Researcher: The surface this nanobody covers on Treponema chorismate mutase spans helices and neighbouring loops, mixing hydrophobic patches with charged side chains.

The target is: MNGKRLYCIRGAVCCENTKDSIQENVGLLCAKVFRENMISAESLVNIQFTVTPDLDALNPATALRHYDTGVDTSAVPLFCSQEPVVRNMLPKVVRLMVTAYLPEGTAVVPSYLNGAQVLRPDLGRGSSV

The starting binder is: EVQLLESGGGEVQPGGSLRLSCAASGFTLDDYNMHWYRQAPGKQREWVSTITVLGTTKYASSVKGRFTISRDNAKNTLYLQMSSLRAEDTAVYYCAKRRYGYGGSGGYYYWGQGTLVTVKP

The two are predicted to dock like this:
């Protein structure tokens, strides 16, 4: 692994609790994370998802397996958990963390889409206007 | 605050064309899946078209091939180009964004006030 090290890249997306919405939005999130970070199939170690309890129509790991992100994830370990239930939690969100080998010094780019931007206001376009 | 302002509606003959605009403020348009809906008199609102955060476009079967959704991120504006208009396209057209966020149930929409399209026989 000379010249490469492990990175963790975070992301999240909001969606509706339907198979179609979960499928499409998880796929969009994964595709954006892979593209923004130049992910290749051989660099992926695993992808971990969490779901809020109000998203039970489709497992995000299944959604990824059935979506063409442009990166072959068929051999990549995928894991999904329920997000901890806490007061005032953001509803209807799928989060992910991608673990991958990337060139040392890479500035990883997280993705927060379709309403999930509220989880990381520090990363967004200016909130003061 | 989130605001959506539709414009471009009007009267048109069958087979005609119109371009609807939706000026968005209070959020960045391409961070969200954006939608057009319409409501004909006495009917429920129905989905017309979606453009996703990655720019993938989707259409209801009744408008596929005749309508084109697009956006101009520099102007923060969503568009619906309508062609080959028919009498059944007569409706108030709304642009829409799902309301996600703290304190919401996730599933409500921010709506504009709508713009009326009338296709005269």
């Amino acid at each position: 692994m000379n010249g490469k090290r492990l990175y963790c890249i975070r992301g999240a997306v909001c969606c509706e609790n339907t198979k179609d919405s979960i499928q499409e939005n998880v796929g969009l999130l994964c595709a954006k994370v892979f593209r923004e970070n130049m992910i290749s199939a051989e660099s992926l170690v695993n992808i971990q998802f969490t779901v809020t309890p109000d998203l039970d129509a489709l497992n995000p790991a299944t959604a990824l397996r059935h979506y063409d992100t442009g990166v072959d994830t068929s051999a990549v370990p995928l894991f999904c958990s329920q997000e901890p239930v806490v007061r005032n939690m953001l509803p209807k969100v799928v989060r992910l963390m991608v673990t991958a080998y990337l060139p040392e010094g890479t500035a990883v780019v997280p993705s927060y889409l379709n309403g999930a931007q509220v989880l990381r206001p520090d990363l967004g376009r200016g909130s003061s206007v | 605050e989130v605001q959506l302002l539709e414009s471009g509606g009007g009267e048109v003959q069958p087979g005609g064309s119109l371009r609807l605009s939706c000026a968005a403020s209070g959020f960045t348009l391409d961070d969200y899946n954006m939608h057009w809906y319409r409501q004909a008199p006495g009917k429920q609102r129905e989905w017309v078209s979606t453009i996703t955060v990655l720019g993938t476009t989707k259409y209801a079967s009744s408008v596929k091939g005749r309508f084109t959704i697009s956006r101009d991120n520099a102007k923060n504006t969503l568009y619906l180009q309508m062609s080959s208009l028919r009498a059944e396209d007569t409706a108030v057209y709304y642009c829409a964004k799902r309301r996600y966020g703290y304190g919401g149930s996730g599933g409500y929409y921010y709506w504009g006030q709508g713009t009326l399209v009338t296709v005269k026989p």

Modeller: The structures and binding outcomes here are all predictions, with no measurements behind them. Numbering runs sequentially along each chain, without an antibody scheme. Every swap is in the binder, and each candidate is built on and compared with the incumbent, the best design so far.

Researcher: Take T28->N, L54->I and Y100->R. T28 in CDR1 touches target R125, and L54 in CDR2 meets target L28 and K32. Y100 in CDR3 lies against target C14, C15 and N114 and hydrogen-bonds to E16. Would one anticipate weaker binding?

Modeller: Yes, far weaker binding is anticipated, with no reliable placement on the target. Losing the ring at 100 may matter, but the swaps cannot be separated. The starting design stays.

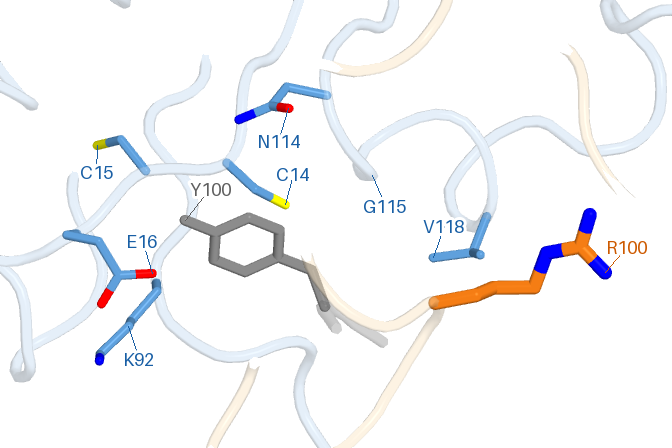
Y100->R overlaid on the earlier pose near target C14, E16 and N114, with the old side chain gray, the new orange and the target's residues blue. These views use one predicted model apiece and draw its polar contacts as dashes; the text goes by what most predictions agree on, which may be fewer bonds.

Researcher: Is T52->Y with Y100->F and G104->I worth synthesizing for tighter binding? T52 in CDR2 touches target L28, Y100 bonds to target E16, and G104 in CDR3 grazes target P91.

Modeller: Yes, likely worth it: predicted binding improves, and this becomes the incumbent. Y52 spreads across target S21, E24, N25 and L28. F100 gives up the E16 bonds but rests against target C14, C15, K92 and N114, while binder Y109 gains a hydrogen bond to E16. I104 still only grazes P91, and binder D30 loses its salt bridge to target R125. Broader coverage of the helix by Y52 is a plausible reason, though no swap is isolated.

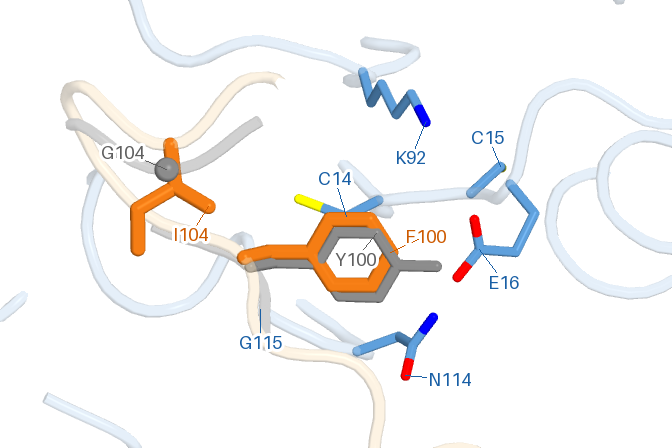
Y100->F and G104->I, with target C14, C15, E16, K92 and N114.

Researcher: S105 in CDR3 lightly brushes target P91 and K92. Can you tell me whether S105->Q damages the interface?

Modeller: No, predicted binding holds about level, so the incumbent stays. Q105 finds no lasting partner, suggesting that this side chain contributes little.

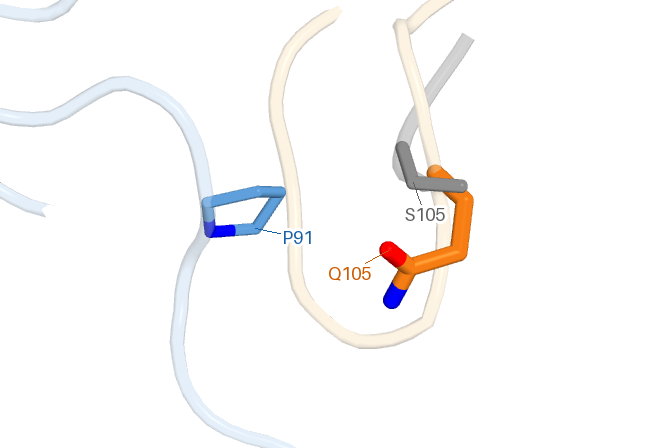
S105->Q beside target P91.

Researcher: What is your verdict on T28->N, L54->D and Y102->W: help, hindrance or neither? T28 now has no regular contact, L54 touches target L28, and Y102 in CDR3 sits on target M89, L90 and V118.

Modeller: A large predicted hindrance, leaving no dependable pose. Aspartate may suit a leucine neighbour poorly, and tryptophan may be too bulky for its patch.

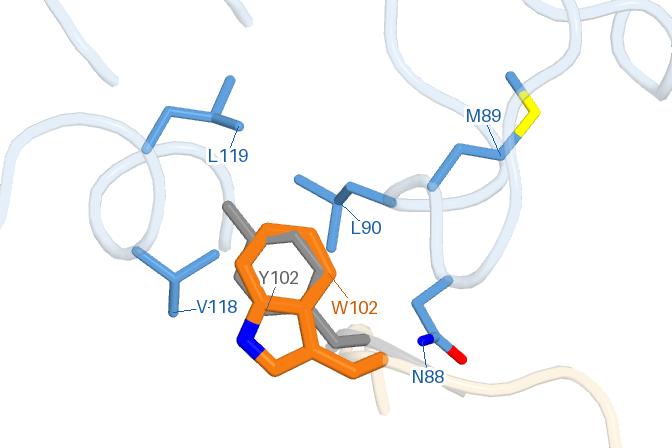
Y102->W with target M89, L90 and V118.

Researcher: Y52->L and Y102->S replace the rings on the target's S21 to L28 stretch and its M89, L90 and V118 patch. Should one expect poorer binding than the incumbent's?

Modeller: Yes, much poorer binding is expected, and no convincing complex forms. Both side chains shrink, probably burying less surface, though either could be responsible.

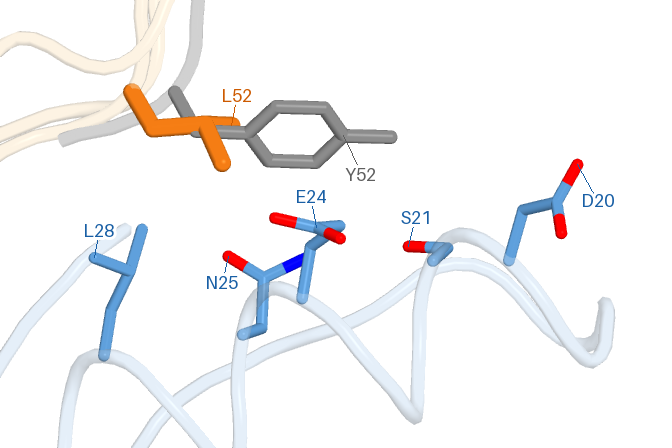
Y52->L with target S21, E24, N25 and L28.

Researcher: Would Y102->G with S105->D be worth making? Y102 covers that same hydrophobic patch, and S105 skims target P91 and K92.

Modeller: No, it is predicted to bind far worse, with its position unresolved. Glycine removes the ring and may loosen CDR3, while the added charge could also contribute.

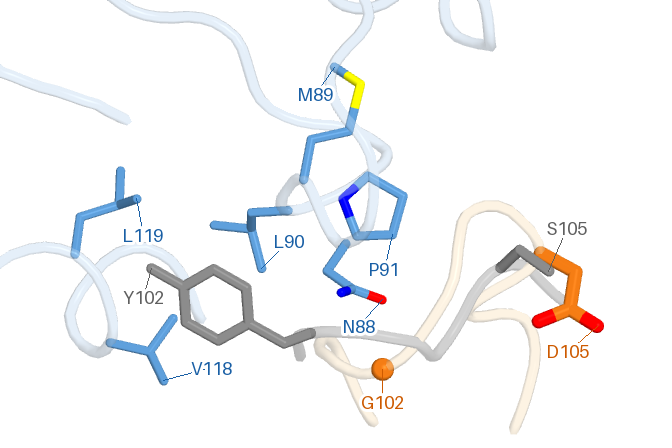
Y102->G and S105->D on the earlier pose, near target M89, L90, P91 and V118.

Researcher: Do N33->D, I104->V and S105->I damage the interface? N33 in CDR1 hydrogen-bonds to target N25 and N114, including a backbone bond. The others only brush the target loop around P91.

Modeller: Yes, predicted binding suffers badly, and no trustworthy pose emerges. Asparagine's amide can donate hydrogen bonds and charged aspartate cannot, which makes N33->D a suspect, though it is not tested alone.

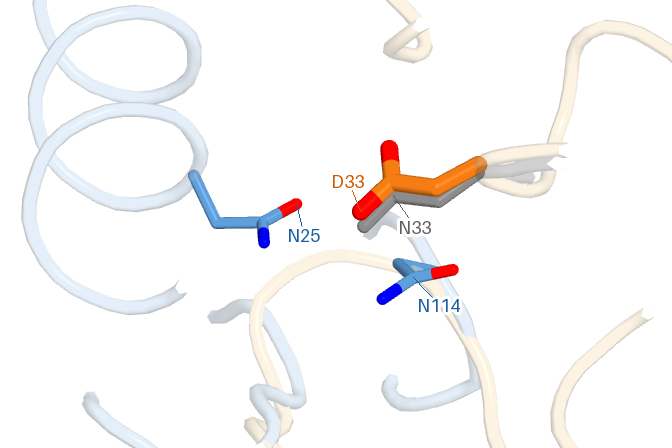
N33->D on the earlier pose, with target N25 and N114.

Researcher: Are Y32->S, Y52->F and G101->S a help, a hindrance or neither? Y32 in CDR1 touches target N114 and Q117, Y52 covers the helix, and G101 in CDR3 grazes target L90 and P91.

Modeller: A hindrance, with weaker binding predicted. S32 scarcely reaches N114, F52 keeps target E24, N25 and L28 but loses S21, and S101 makes only glancing contact. New hydrogen bonds from CDR3 to the backbone of target M89 and V118 apparently fail to offset the lost packing.

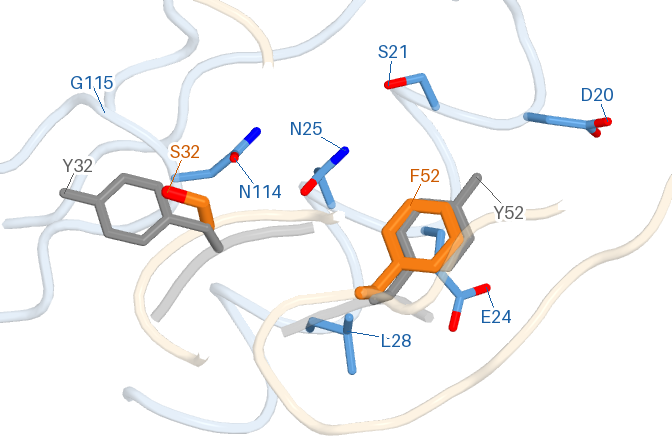
Y52->F and Y32->S with target S21, E24, N25, L28 and N114.

Researcher: F100 rests against target C14, C15, K92 and N114. Would one anticipate F100->D binding less well?

Modeller: Yes, far weaker binding is anticipated, without a credible pose. This swap stands alone, so the loss belongs to position 100. A short carboxylate probably cannot replace the ring's packing, and target E16 nearby may repel it.

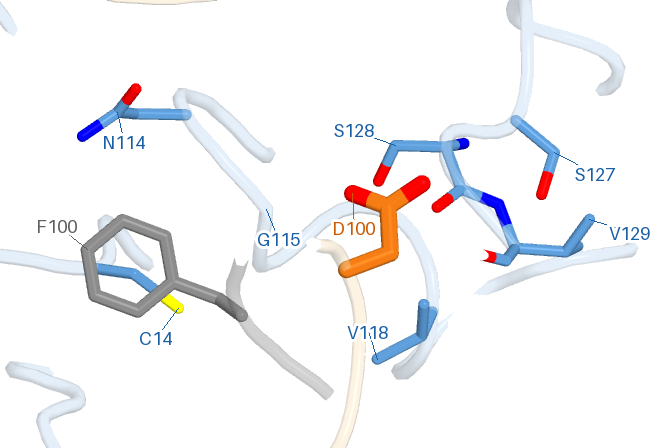
F100->D on the earlier pose, near target C14, N114, G115 and V118.

Researcher: D31 in CDR1 makes a backbone hydrogen bond with target N114 and a salt bridge with target R125, while G103 in CDR3 grazes target M89. Does D31->E with G103->D merit synthesis?

Modeller: No, computed binding is far worse. E31 keeps the backbone bond but loses the salt bridge, D103 has no stable contact, and binder N33 loses a hydrogen bond to N114. The loop may need glycine's flexibility at 103, but the contacts do not settle the cause.

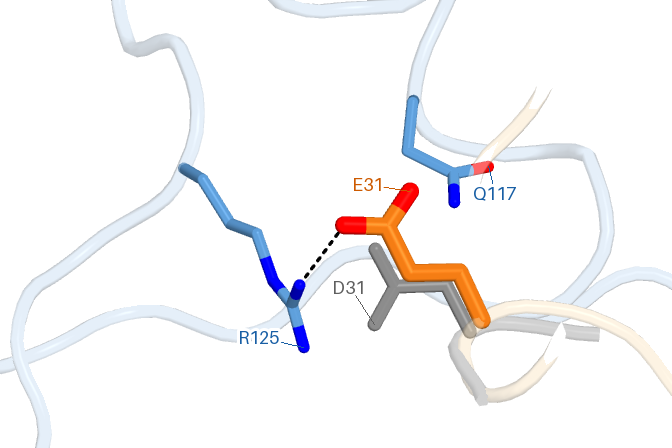
D31->E with target Q117 and R125.

Researcher: Would L29->I, Y52->L and Y102->S harm the interface? L29 in CDR1 has no consistent contact, while the tyrosines cover the target helix and the patch around target L90.

Modeller: Yes, binding is expected to suffer greatly, with no settled pose. The same pair of ring losses fares as badly without L29->I, so that swap offers no evident rescue.

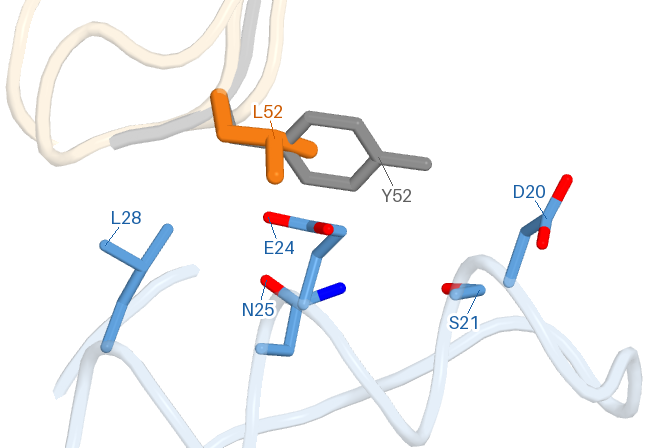
Y52->L on the earlier pose, beside target S21, E24, N25 and L28.

Researcher: How do you judge T56->S with R98->A? T56 in CDR2 skims target E24, L28 and Y67. R98 in CDR3 forms a salt bridge with target E16 but also lies near the positive target K92.

Modeller: A help: predicted binding improves, and both swaps enter the incumbent. S56 hydrogen-bonds to E24, A98 still touches E16, and binder H35 gains a hydrogen bond to E16. These bonds and relief of repulsion from K92 may outweigh the lost salt bridge. The bridge from binder D31 to target R125 also drops out, so it seems dispensable here.

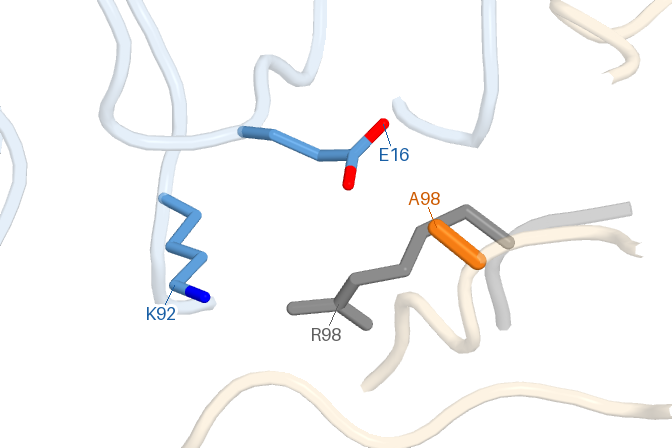
R98->A with target E16 and K92.

Researcher: Y52->T, S56->T and F100->Y restore starting residues. Y52 covers the helix, S56 bonds to target E24, and F100 contacts target C14, C15, K92 and N114. Should one expect weaker binding?

Modeller: Yes, much weaker binding is expected. T52 reaches only target L28, and T56 loses the E24 bond. Y100 bonds to target E16 again, but binder H35, A98 and Y109 lose their contacts with it. Reduced helix coverage and a hydroxyl that displaces other E16 partners could both contribute.

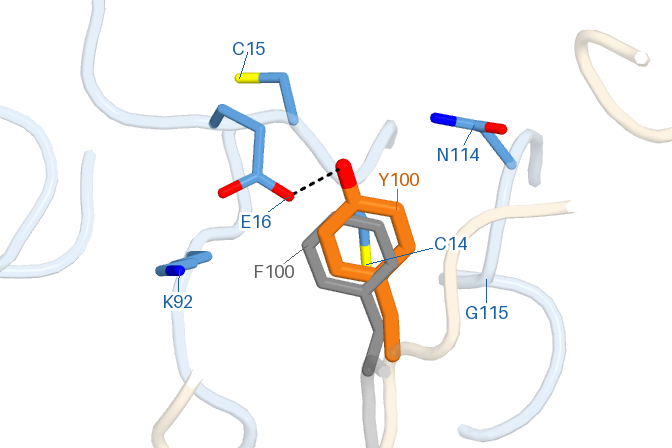
F100->Y with target C14, C15, E16, K92 and N114.

Researcher: G107 in CDR3 just brushes target K92. Is G107->N worth synthesizing?

Modeller: Yes, likely so. Better binding is predicted, making this the incumbent. N107 still only brushes K92, so the contacts do not explain the gain.

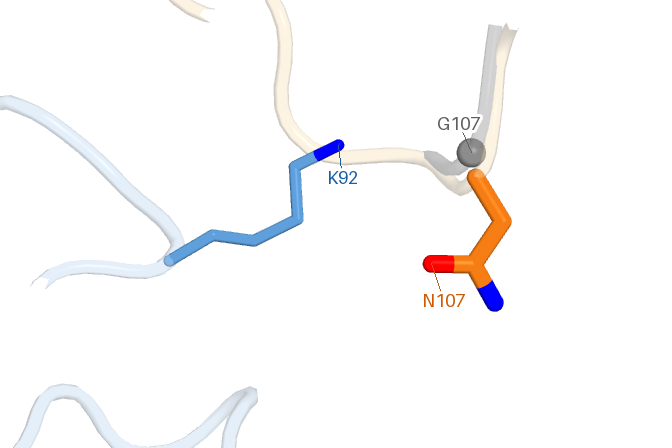
G107->N beside target K92.

Researcher: A98 touches target E16, and N107 grazes target K92. Does A98->V with N107->Y damage the interface?

Modeller: No, modelled binding is about the same, and the incumbent stays. V98 keeps the E16 contact, while Y107 lies against E16 and K92 and hydrogen-bonds to E16. However, binder H35 loses its bond to E16 and binder G106 its bond to K92, so gains and losses may cancel.

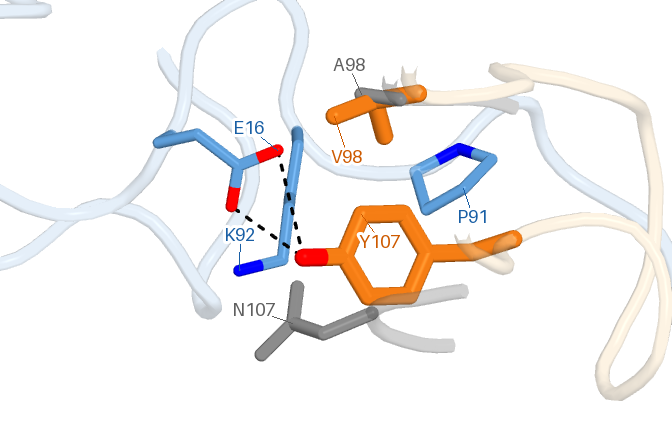
N107->Y and A98->V near target E16, P91 and K92, with the old binder overlaid on the new pose.

Researcher: N33 hydrogen-bonds to target N25 and N114. Could you give me your verdict on N33->A?

Modeller: A major predicted hindrance, with no reliable docking. This isolates position 33: its amide probably ties the target's helix and loop to the binder in a way a methyl group cannot.

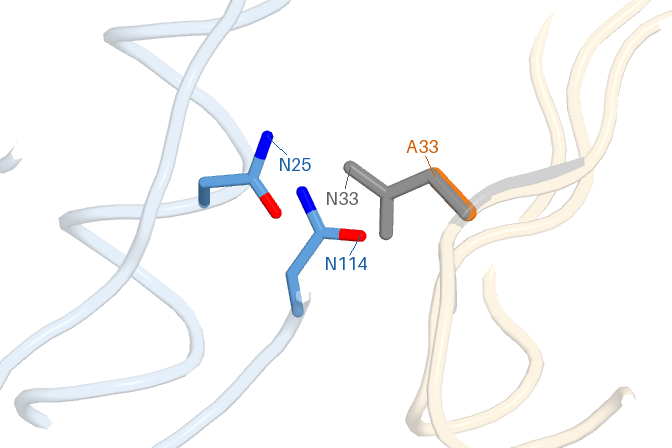
N33->A on the earlier pose, with target N25 and N114.

Researcher: I104 skims target P91 and K92, and N107 skims K92. Would one anticipate weaker binding from I104->D with N107->S?

Modeller: Yes, far weaker binding is anticipated. D104 grazes P91, S107 has no persistent contact, and binder A98 and G106 lose their contacts with target E16 and K92 respectively. Since the replaced residues hardly touch the target, an indirect effect on the shape of CDR3 seems plausible.

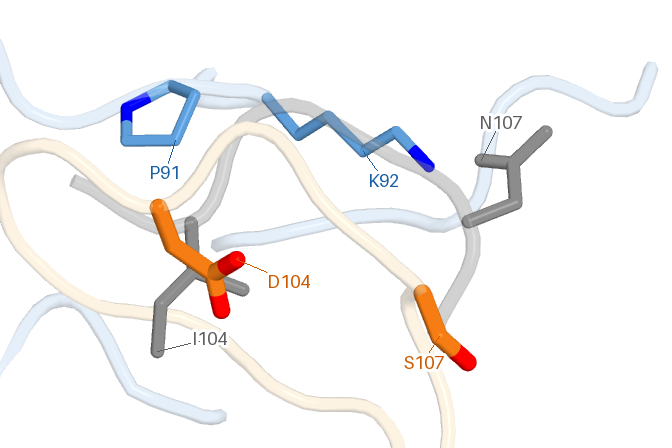
I104->D and N107->S with target P91 and K92.

Researcher: Which candidate is best overall?

Modeller: The one carrying T52->Y, T56->S, R98->A, Y100->F, G104->I and G107->N, which is predicted to bind far better than the start, with a confidently modelled interface.

Its sequence is: EVQLLESGGGEVQPGGSLRLSCAASGFTLDDYNMHWYRQAPGKQREWVSTIYVLGSTKYASSVKGRFTISRDNAKNTLYLQMSSLRAEDTAVYYCAKARFGYGISGNYYYWGQGTLVTVKP

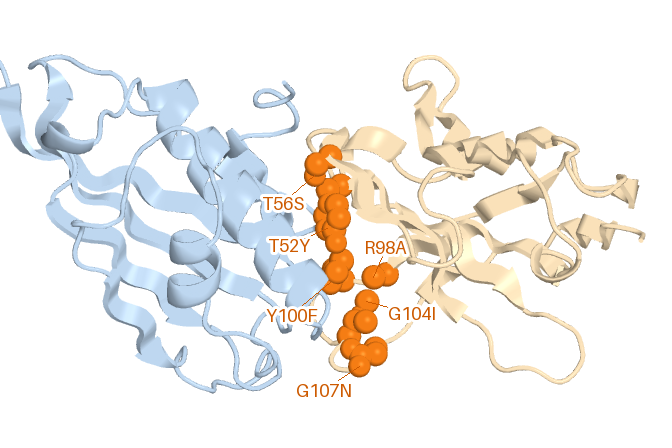
The final complex, with the target pale blue, the binder pale orange and side chains that differ from the start as orange spheres.

Researcher: What does this target want from a binder?

Modeller: The predictions favor aromatic packing supported by well-placed hydrogen bonds. Single swaps give the clearest support to binder N33, whose amide links target N25 and N114, and to binder F100, whose ring lies against target C14, C15, K92 and N114. Asparagine at 107 is also favored over glycine, for unclear reasons.

Combined swaps point to tyrosine at 52, across target E24, N25 and L28, and tyrosine at 102, on target M89, L90 and V118. They also favor serine at 56, bonding to target E24, together with a small neutral residue at 98, leaving binder H35 and Y109 to bond to target E16.

The predictions argue against shrinking those rings or replacing N33, and suggest caution with a positive charge beside target K92. Every candidate that introduces aspartate, at 33, 54, 100, 103, 104 or 105, is predicted to bind far worse, although only at 100 is that swap isolated.